# A nanobody against HisH

The surface this nanobody covers on HisH, a subunit of imidazole glycerol phosphate synthase, consists of short helices and neighbouring loops, with hydrophobic side chains lying among charged ones. All structures and binding effects here are inferred by computation, not observed.

Target: MKVLLIDYGTSNINSIYNSLKKMKKIQIFINNFKIKKYDKIIFPGQGHIKSSMDFILNKENIFEYIKNTHILGICIGYHIFFNKSEEDIFSNCLGIFKENISLLTNNCCFNTYSPNIGWNNVEVIKNHKILSKIPGFFLQYFMHSYSSIFKKQNYVYAISKFNNKIFNSIIIEENKFLFQFHPEKGGYYGYQIIENFLKL

Starting nanobody: QVQLQESGGGLVQAGGSLRLSCVASGRTISDWIMVWFRQAPGKERKFVAAINGDYLSYAESVKGRFTISRDNAKNTVHLQMNSLKPEDTAVYYCHSVDPSSLDFYWGKGTQVTVSS

Folding the sequences together gives this model.
Amino acid sequence: MKVLLIDYGTSNINSIYNSLKKMKKIQIFINNFKIKKYDKIIFPGQGHIKSSMDFILNKENIFEYIKNTHILGICIGYHIFFNKSEEDIFSNCLGIFKENISLLTNNCCFNTYSPNIGWNNVEVIKNHKILSKIPGFFLQYFMHSYSSIFKKQNYVYAISKFNNKIFNSIIIEENKFLFQFHPEKGGYYGYQIIENFLKL
Amino acid sequence: QVQLQESGGGLVQAGGSLRLSCVASGRTISDWIMVWFRQAPGKERKFVAAINGDYLSYAESVKGRFTISRDNAKNTVHLQMNSLKPEDTAVYYCHSVDPSSLDFYWGKGTQVTVSS
Repeated sequence: MKVLLIDYGTSNINSIYNSLKKMKKIQIFINNFKIKKYDKIIFPGQGHIKSSMDFILNKENIFEYIKNTHILGICIGYHIFFNKSEEDIFSNCLGIFKENISLLTNNCCFNTYSPNIGWNNVEVIKNHKILSKIPGFFLQYFMHSYSSIFKKQNYVYAISKFNNKIFNSIIIEENKFLFQFHPEKGGYYGYQIIENFLKL
Repeated sequence: QVQLQESGGGLVQAGGSLRLSCVASGRTISDWIMVWFRQAPGKERKFVAAINGDYLSYAESVKGRFTISRDNAKNTVHLQMNSLKPEDTAVYYCHSVDPSSLDFYWGKGTQVTVSS
């Protein structure tokens, strides 16, 4: 199995790389765009939306991969598939999902500005085989200030809560499997999700 | 079916300017991702510039000299190339992506030659 791991240059890929290295019969390719076909492509988290978009649009064959390959998108790698992000003064993204990525943190006079960092609940609201052996309610590790706000949509598979806002923690549409949390840092259930994705 | 046609290439002296155009036919491309690539003889295609709504991106080698823009009324994307250098000599390709379907298209290219 050939797996393309995207390294934007501004992200820490070590955790996801080490998770993949533990899997059997997997060849990991970092930023190799000369191979015609991959079985899986991973857009990791951490970094800035503008530099991630600069990297993606720099590759002549990136859209062929995005269209034809199973995608694991983590955190910023989830946000890039949306319309615009409020991060970095309203950056345009790929526009595949028509919703925007919005700030979840509150700057009002009652609270200091605080991102969602640490273990938080994930509530599964729709079944999928990528969630096999995953309970309907479980903890995962989050590291973000922005997400897509929950609205009733067929592609929403799990939700989470922060600062009295409900956001989409798992989005699945066609070949795209998008996670606001970091499954590579999410212990047993995080690794199970990655294993389930690789077995698609 | 979408067709992309580049124009505005030619021979120019170093320090000169050219304006490339990419005209789309078949469908309106006003909301599409548009990218310019270039290919020098014997080399791989390289990114030049991209436009997606308000998002603009440029290769480091062209920042401050090239400007990408869009004219939705004419279904056209432009690349204004100023302070041209011999190393800018290439075939310039227009590339477009419909984000709703991920269908993508390439133009046939236009030659730019910058003499010293």

Numbering runs sequentially along each chain rather than following an antibody scheme. Substitutions are always in the binder, and each trial builds on the best design so far.

## The CDR2 and CDR3 contacts

Problem 1. Binder Y55 in CDR2 rests on target K50, M53, L57 and N92 and hydrogen-bonds to target D54. Binder L102 in CDR3 lies against target I66, K67 and I96. Does Y55→Q/L102→I raise binding?

Solution. No, predicted binding falls, and the starting design stays. The variant cannot be placed reliably. Losing the broad ring or changing leucine's branching may spoil the fit.

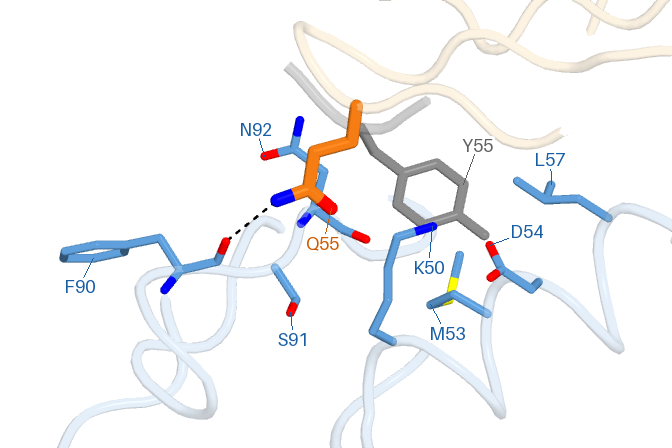
Y55→Q near target K50, M53, D54 and L57, with the old side chain gray, the new one orange and target residues blue. Dashes in these pictures mark polar contacts in a single prediction; a bond that most other predictions lack is treated as absent in the text.

Problem 2. Binder N52 in CDR2 hydrogen-bonds to the backbone of target C93, and V97 in CDR3 meets target F63. How does N52→D/V97→P/L102→D affect complex formation?

Solution. It is predicted to be strongly disfavoured, with no dependable pose. Aspartate may suit the target isoleucines poorly, and proline could distort CDR3.

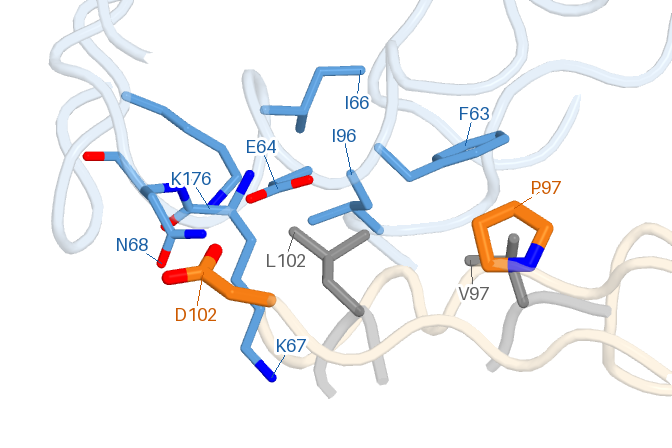
L102→D/V97→P, overlaid on the earlier pose, near target F63, I66 and I96.

Problem 3. Binder F104 in CDR3 leans on target E64, and Y55 hydrogen-bonds to target D54. Which binds more strongly, Y55→F/F104→I or the starting design?

Solution. The variant is predicted to, and both substitutions carry forward. F55 gives up the hydrogen bonds but packs against target K50, D54 and L57. I104 reaches target F63 as well as E64. That added hydrophobic contact may help, though neither change is tested alone.

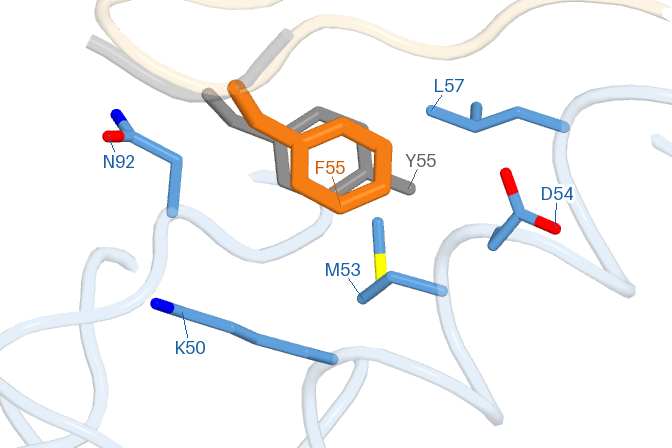
Y55→F beside target K50, D54 and L57.

## The hydrophobic patch and its rim

Problem 4. Binder I33 in CDR1 sits against target L57, F63 and L94, while G53 in CDR2 grazes target N92. What does I33→R/G53→R do to the strength of the complex?

Solution. It greatly weakens the modelled complex and is dropped. The pose is uncertain, but burying a charge among hydrophobic side chains is probably costly.

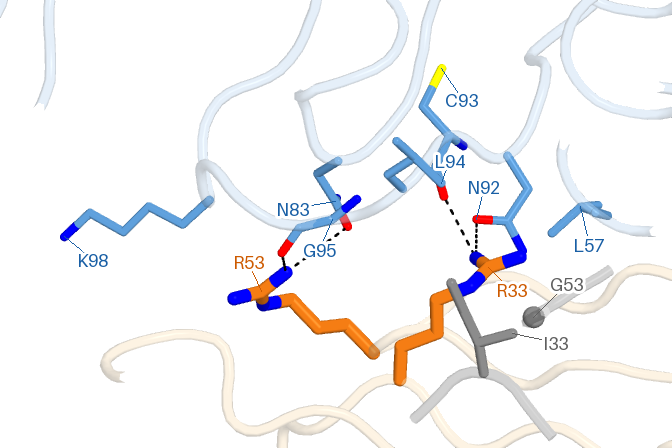
I33→R/G53→R near target L57, N92 and L94.

Problem 5. Binder A50 in CDR2 touches target L57, and I104 touches target F63 and E64. Does A50→V/I104→W at least match the best design so far?

Solution. No, it is predicted to fall far short, without a credible pose. Both side chains grow, so crowding is possible.

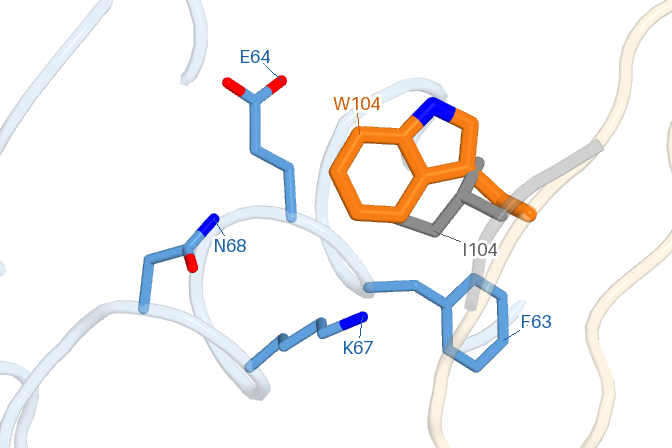
I104→W beside target F63 and E64.

Problem 6. In CDR3, binder P99 skims target L94, G95, I96 and K98, and L102 rests on target I66, K67 and I96. Does P99→E/L102→W raise binding?

Solution. No, predicted binding drops sharply, and the arrangement is unresolved. Removing proline may loosen the loop, and tryptophan may be too bulky.

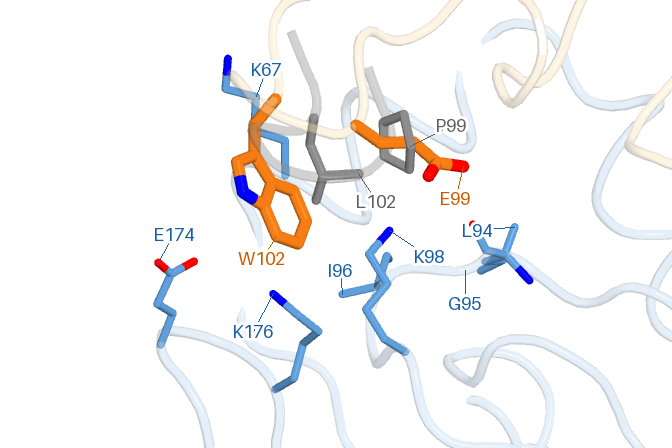
L102→W/P99→E, overlaid on the earlier pose, near target K67, I96 and K98.

Problem 7. Binder N52 bonds to the backbone of target C93, P99 skims the target loop around G95, and S101 brushes target K67. How does N52→L/P99→F/S101→D affect complex formation?

Solution. It is computed to be heavily disfavoured. With no trustworthy pose the cause is unclear, though offering aspartate to a nearby lysine does not rescue the combination.

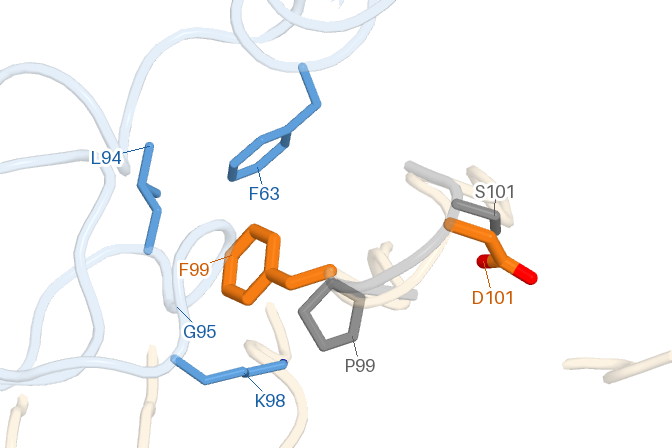
P99→F/S101→D with target F63, L94, G95 and K98.

Problem 8. Binder L102 and I104 together cover target F63, E64, I66, K67 and I96. Which binds more strongly, L102→G/I104→M or the best design so far?

Solution. The existing design, by a wide predicted margin. The variant finds no settled position, perhaps because glycine removes leucine's packing and makes CDR3 more flexible.

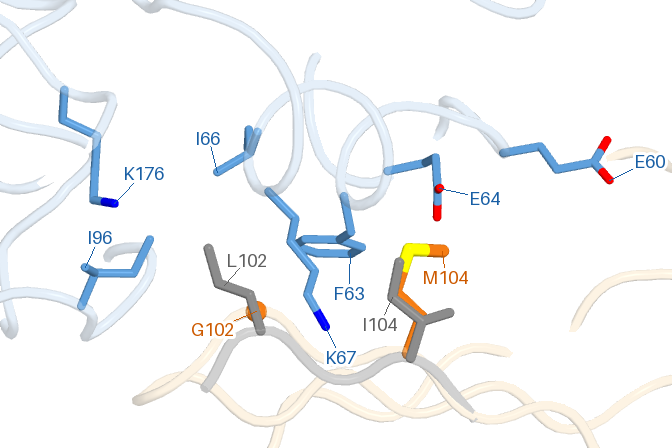
L102→G/I104→M, overlaid on the earlier pose, near target F63, I66 and I96.

Problem 9. Binder S57 in CDR2 hydrogen-bonds to target D54, and I104 meets target F63 and E64. What does S57→A/I104→L do to the complex?

Solution. It is predicted to weaken it greatly, leaving the pose in doubt. Alanine has no hydroxyl to offer the aspartate, and leucine may fit differently from isoleucine.

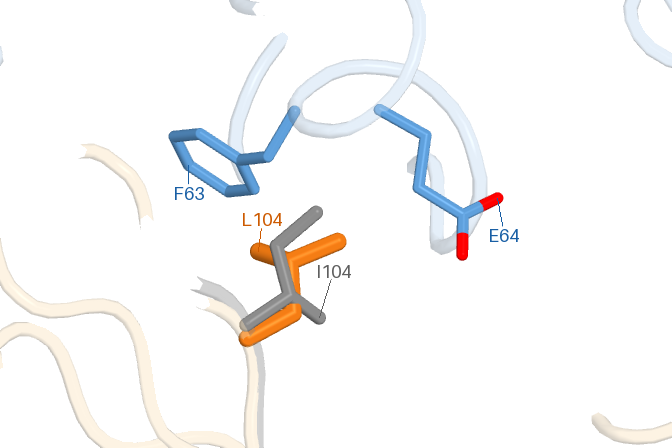
I104→L beside target F63 and E64.

Problem 10. Binder V97 contacts target F63, and L102 contacts target I66, K67 and I96. Does V97→A/L102→R at least match the best design so far?

Solution. No, its predicted binding is far poorer, and no reliable pose emerges. Alanine may leave a gap, while arginine could be repelled by target K67.

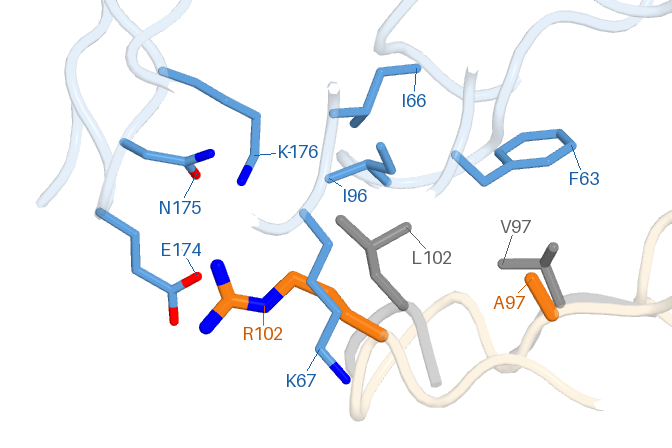
L102→R/V97→A, overlaid on the earlier pose, near target F63, K67 and K176.

Problem 11. Binder I33 and I104 both touch target F63, and I33 also reaches target L57 and L94. Does I33→T/I104→V raise binding?

Solution. No, predicted binding is much lower, and the placement is uncertain. Both side chains shrink and one turns polar, probably leaving the patch less well covered.

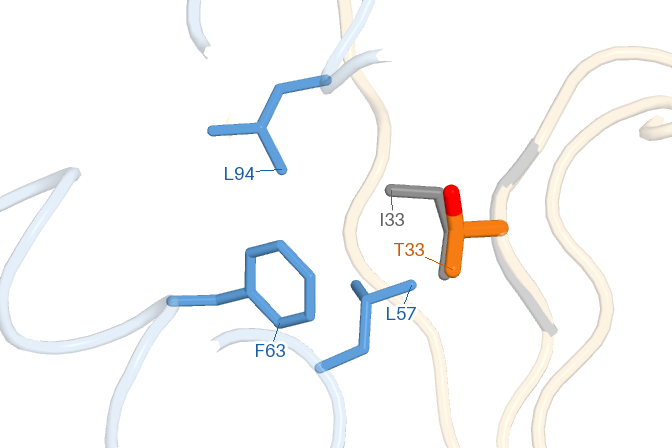
I33→T, overlaid on the earlier pose, near target L57, F63 and L94.

## Around CDR2 and along CDR3

Problem 12. Binder A50 touches target L57, and F55 lies on target K50, D54 and L57. How does A50→Y/F55→Y affect complex formation?

Solution. It is predicted to be strongly favoured, and both substitutions carry forward. Each tyrosine hydrogen-bonds to target D54 and packs against it, with Y50 also covering target L57 and Y55 target K50. Pairing hydroxyls with the carboxylate plausibly helps, even though binder R45 loses a salt bridge to target E60.

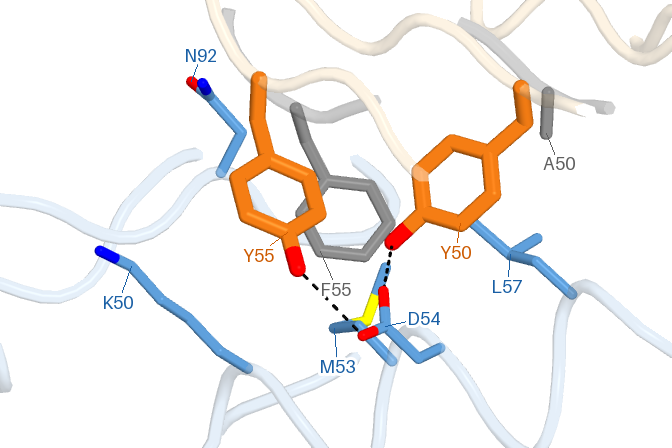
F55→Y/A50→Y around target K50, D54 and L57.

Problem 13. Binder W32 in CDR1 has no lasting target contact, Y50 engages target D54 and L57, and N52 hydrogen-bonds to target N92 and C93. Which binds more strongly, W32→N/Y50→A/N52→V or the best design so far?

Solution. The variant is predicted to, and all three substitutions carry forward. A50 and V52 both pack against target L57, binder I33 regains target F63, and N32 makes no steady contact. Compact hydrophobic packing may outweigh the lost hydrogen bonds. Y50 is evidently dispensable in this setting.

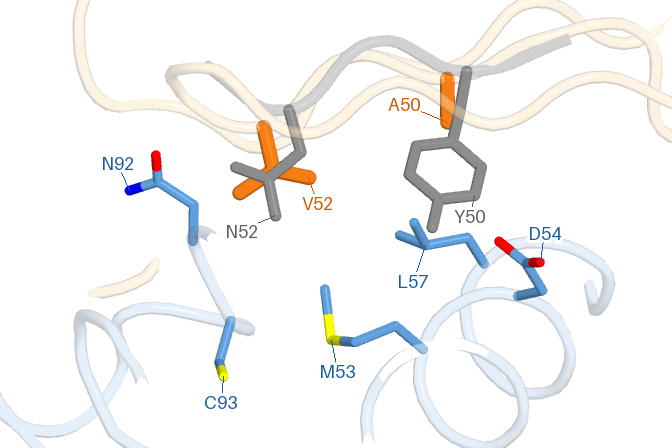
N52→V/Y50→A near target D54, L57, N92 and C93.

Problem 14. Binder G53 grazes target N92. L102 packs on target I66, K67 and I96, and its backbone bonds to that lysine. What does G53→R/L102→Y do to the complex?

Solution. It greatly weakens the modelled complex and is dropped. R53 hydrogen-bonds to target N83, N92 and C93, and Y102 keeps leucine's contacts. However, binder D103 loses its salt bridge to target K67, and binder D54 its backbone bond to target N92. The larger side chains may displace useful neighbours.

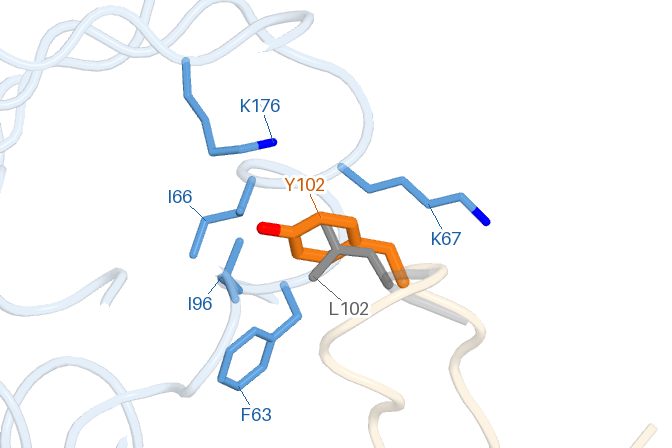
L102→Y beside target I66, K67 and I96.

Problem 15. Binder Y55 spans target K50, M53, L57 and N92, both Y55 and S57 bond to target D54, and I104 meets target F63 and E64. Does Y55→N/S57→G/I104→L at least match the best design so far?

Solution. No, it is predicted to fall far short. N55 reaches only target N92 and G57 has no steady partner, while L104 keeps isoleucine's contacts. Abandoning the helix around target D54 is the likeliest cost.

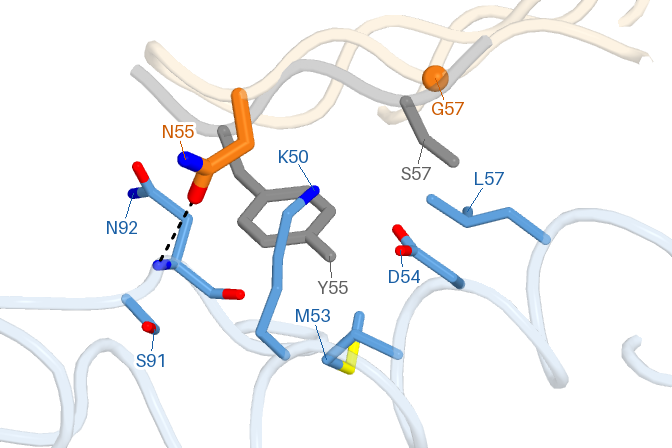
Y55→N/S57→G near target K50, D54, L57 and N92.

Problem 16. Binder V52 and Y55 share target L57, and Y55 also bonds to target K50 and D54. Does V52→Y/Y55→K raise binding?

Solution. No, predicted binding drops steeply, with no dependable pose. Lysine lacks the ring and may be repelled by target K50, while Y52 could be too large.

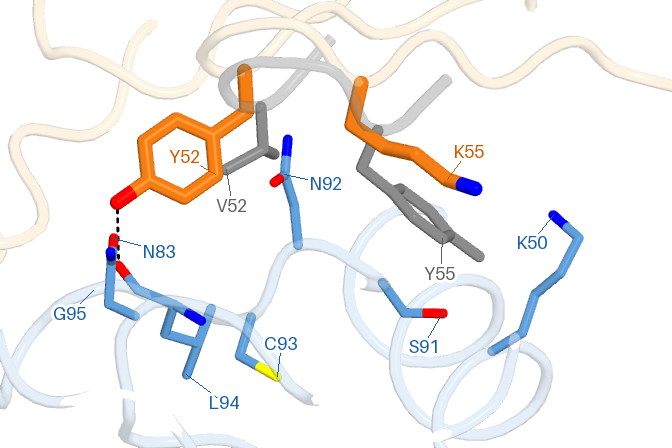
Y55→K/V52→Y near target K50, N92 and C93.

Problem 17. Binder D31 in CDR1 has no steady target contact, V52 touches target L57, and I104 touches target F63 and E64. How does D31→G/V52→N/I104→F affect complex formation?

Solution. It is predicted to be strongly disfavoured. N52 trades target L57 for the backbone of target C93, F104 keeps isoleucine's partners, and G31 has none. Binder P99 also loses target I96, and L102 its backbone bond to target K67. Reduced packing may contribute, but the contacts do not fully explain so large a fall.

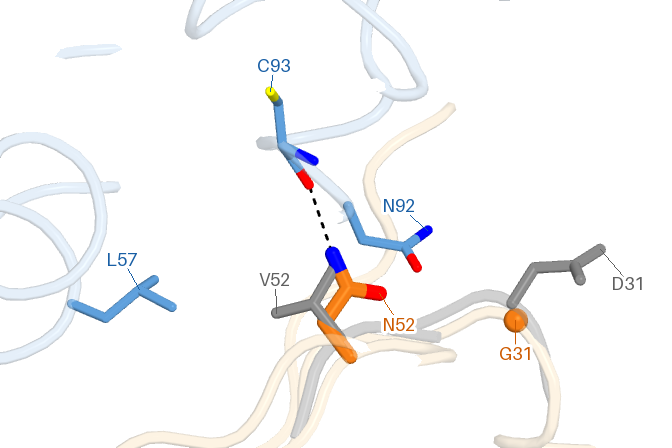
V52→N/D31→G, with target L57, N92 and C93.

Problem 18. Binder A50 touches target L57, P99 rests on target G95 and I96, and I104 meets target F63 and E64. Which binds more strongly, A50→Y/P99→L/I104→K or the best design so far?

Solution. The existing design, by a large predicted margin, and the variant cannot be placed reliably. Tyrosine was accommodated at position 50 earlier, so suspicion falls on the lost proline, the charge beside target F63, or crowding with binder V52.

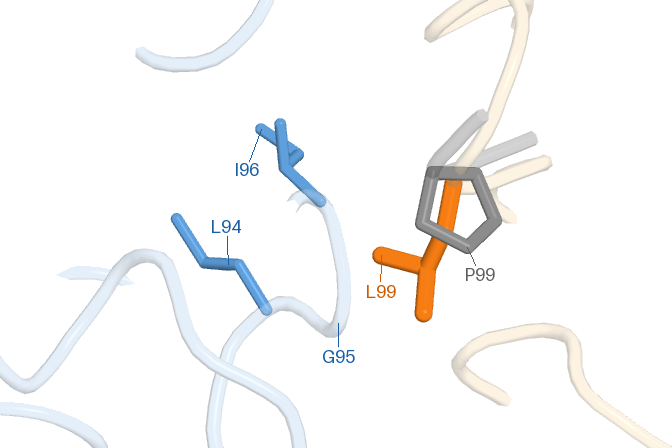
P99→L beside target L94, G95 and I96.

## The whole interface

The best design comes from trial 13 and differs from the start by W32→N/N52→V/F104→I. It is predicted to bind far better, with a confidently modelled interface.

Final nanobody: QVQLQESGGGLVQAGGSLRLSCVASGRTISDNIMVWFRQAPGKERKFVAAIVGDYLSYAESVKGRFTISRDNAKNTVHLQMNSLKPEDTAVYYCHSVDPSSLDIYWGKGTQVTVSS

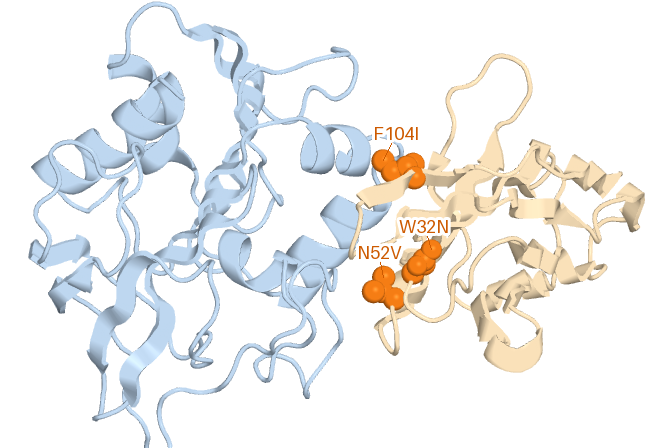
The final complex, with the target pale blue, the binder pale orange and side chains that differ from the start as orange spheres.

Because substitutions always come in groups, single-position preferences remain inferences. The predictions favor hydrophobic cover for target L57, F63, L94 and I96, supplied by binder I33, A50, V52, V97, P99, L102 and I104. They favor an aromatic ring at binder position 55, preferably tyrosine, which joins binder S57 in offering a hydroxyl to target D54. Binder D103 pairs with target K67, while framework residues F37, R45, F47 and W106 cover the target stretch from L57 to E60.

The predictions argue against charges on the hydrophobic patch, arginine at binder position 53, and losing the ring at 55. Every variant that replaces binder I33, V97, P99, L102 or I104 fares worse, even with similar side chains, which suggests that this surface rewards shape as well as hydrophobicity.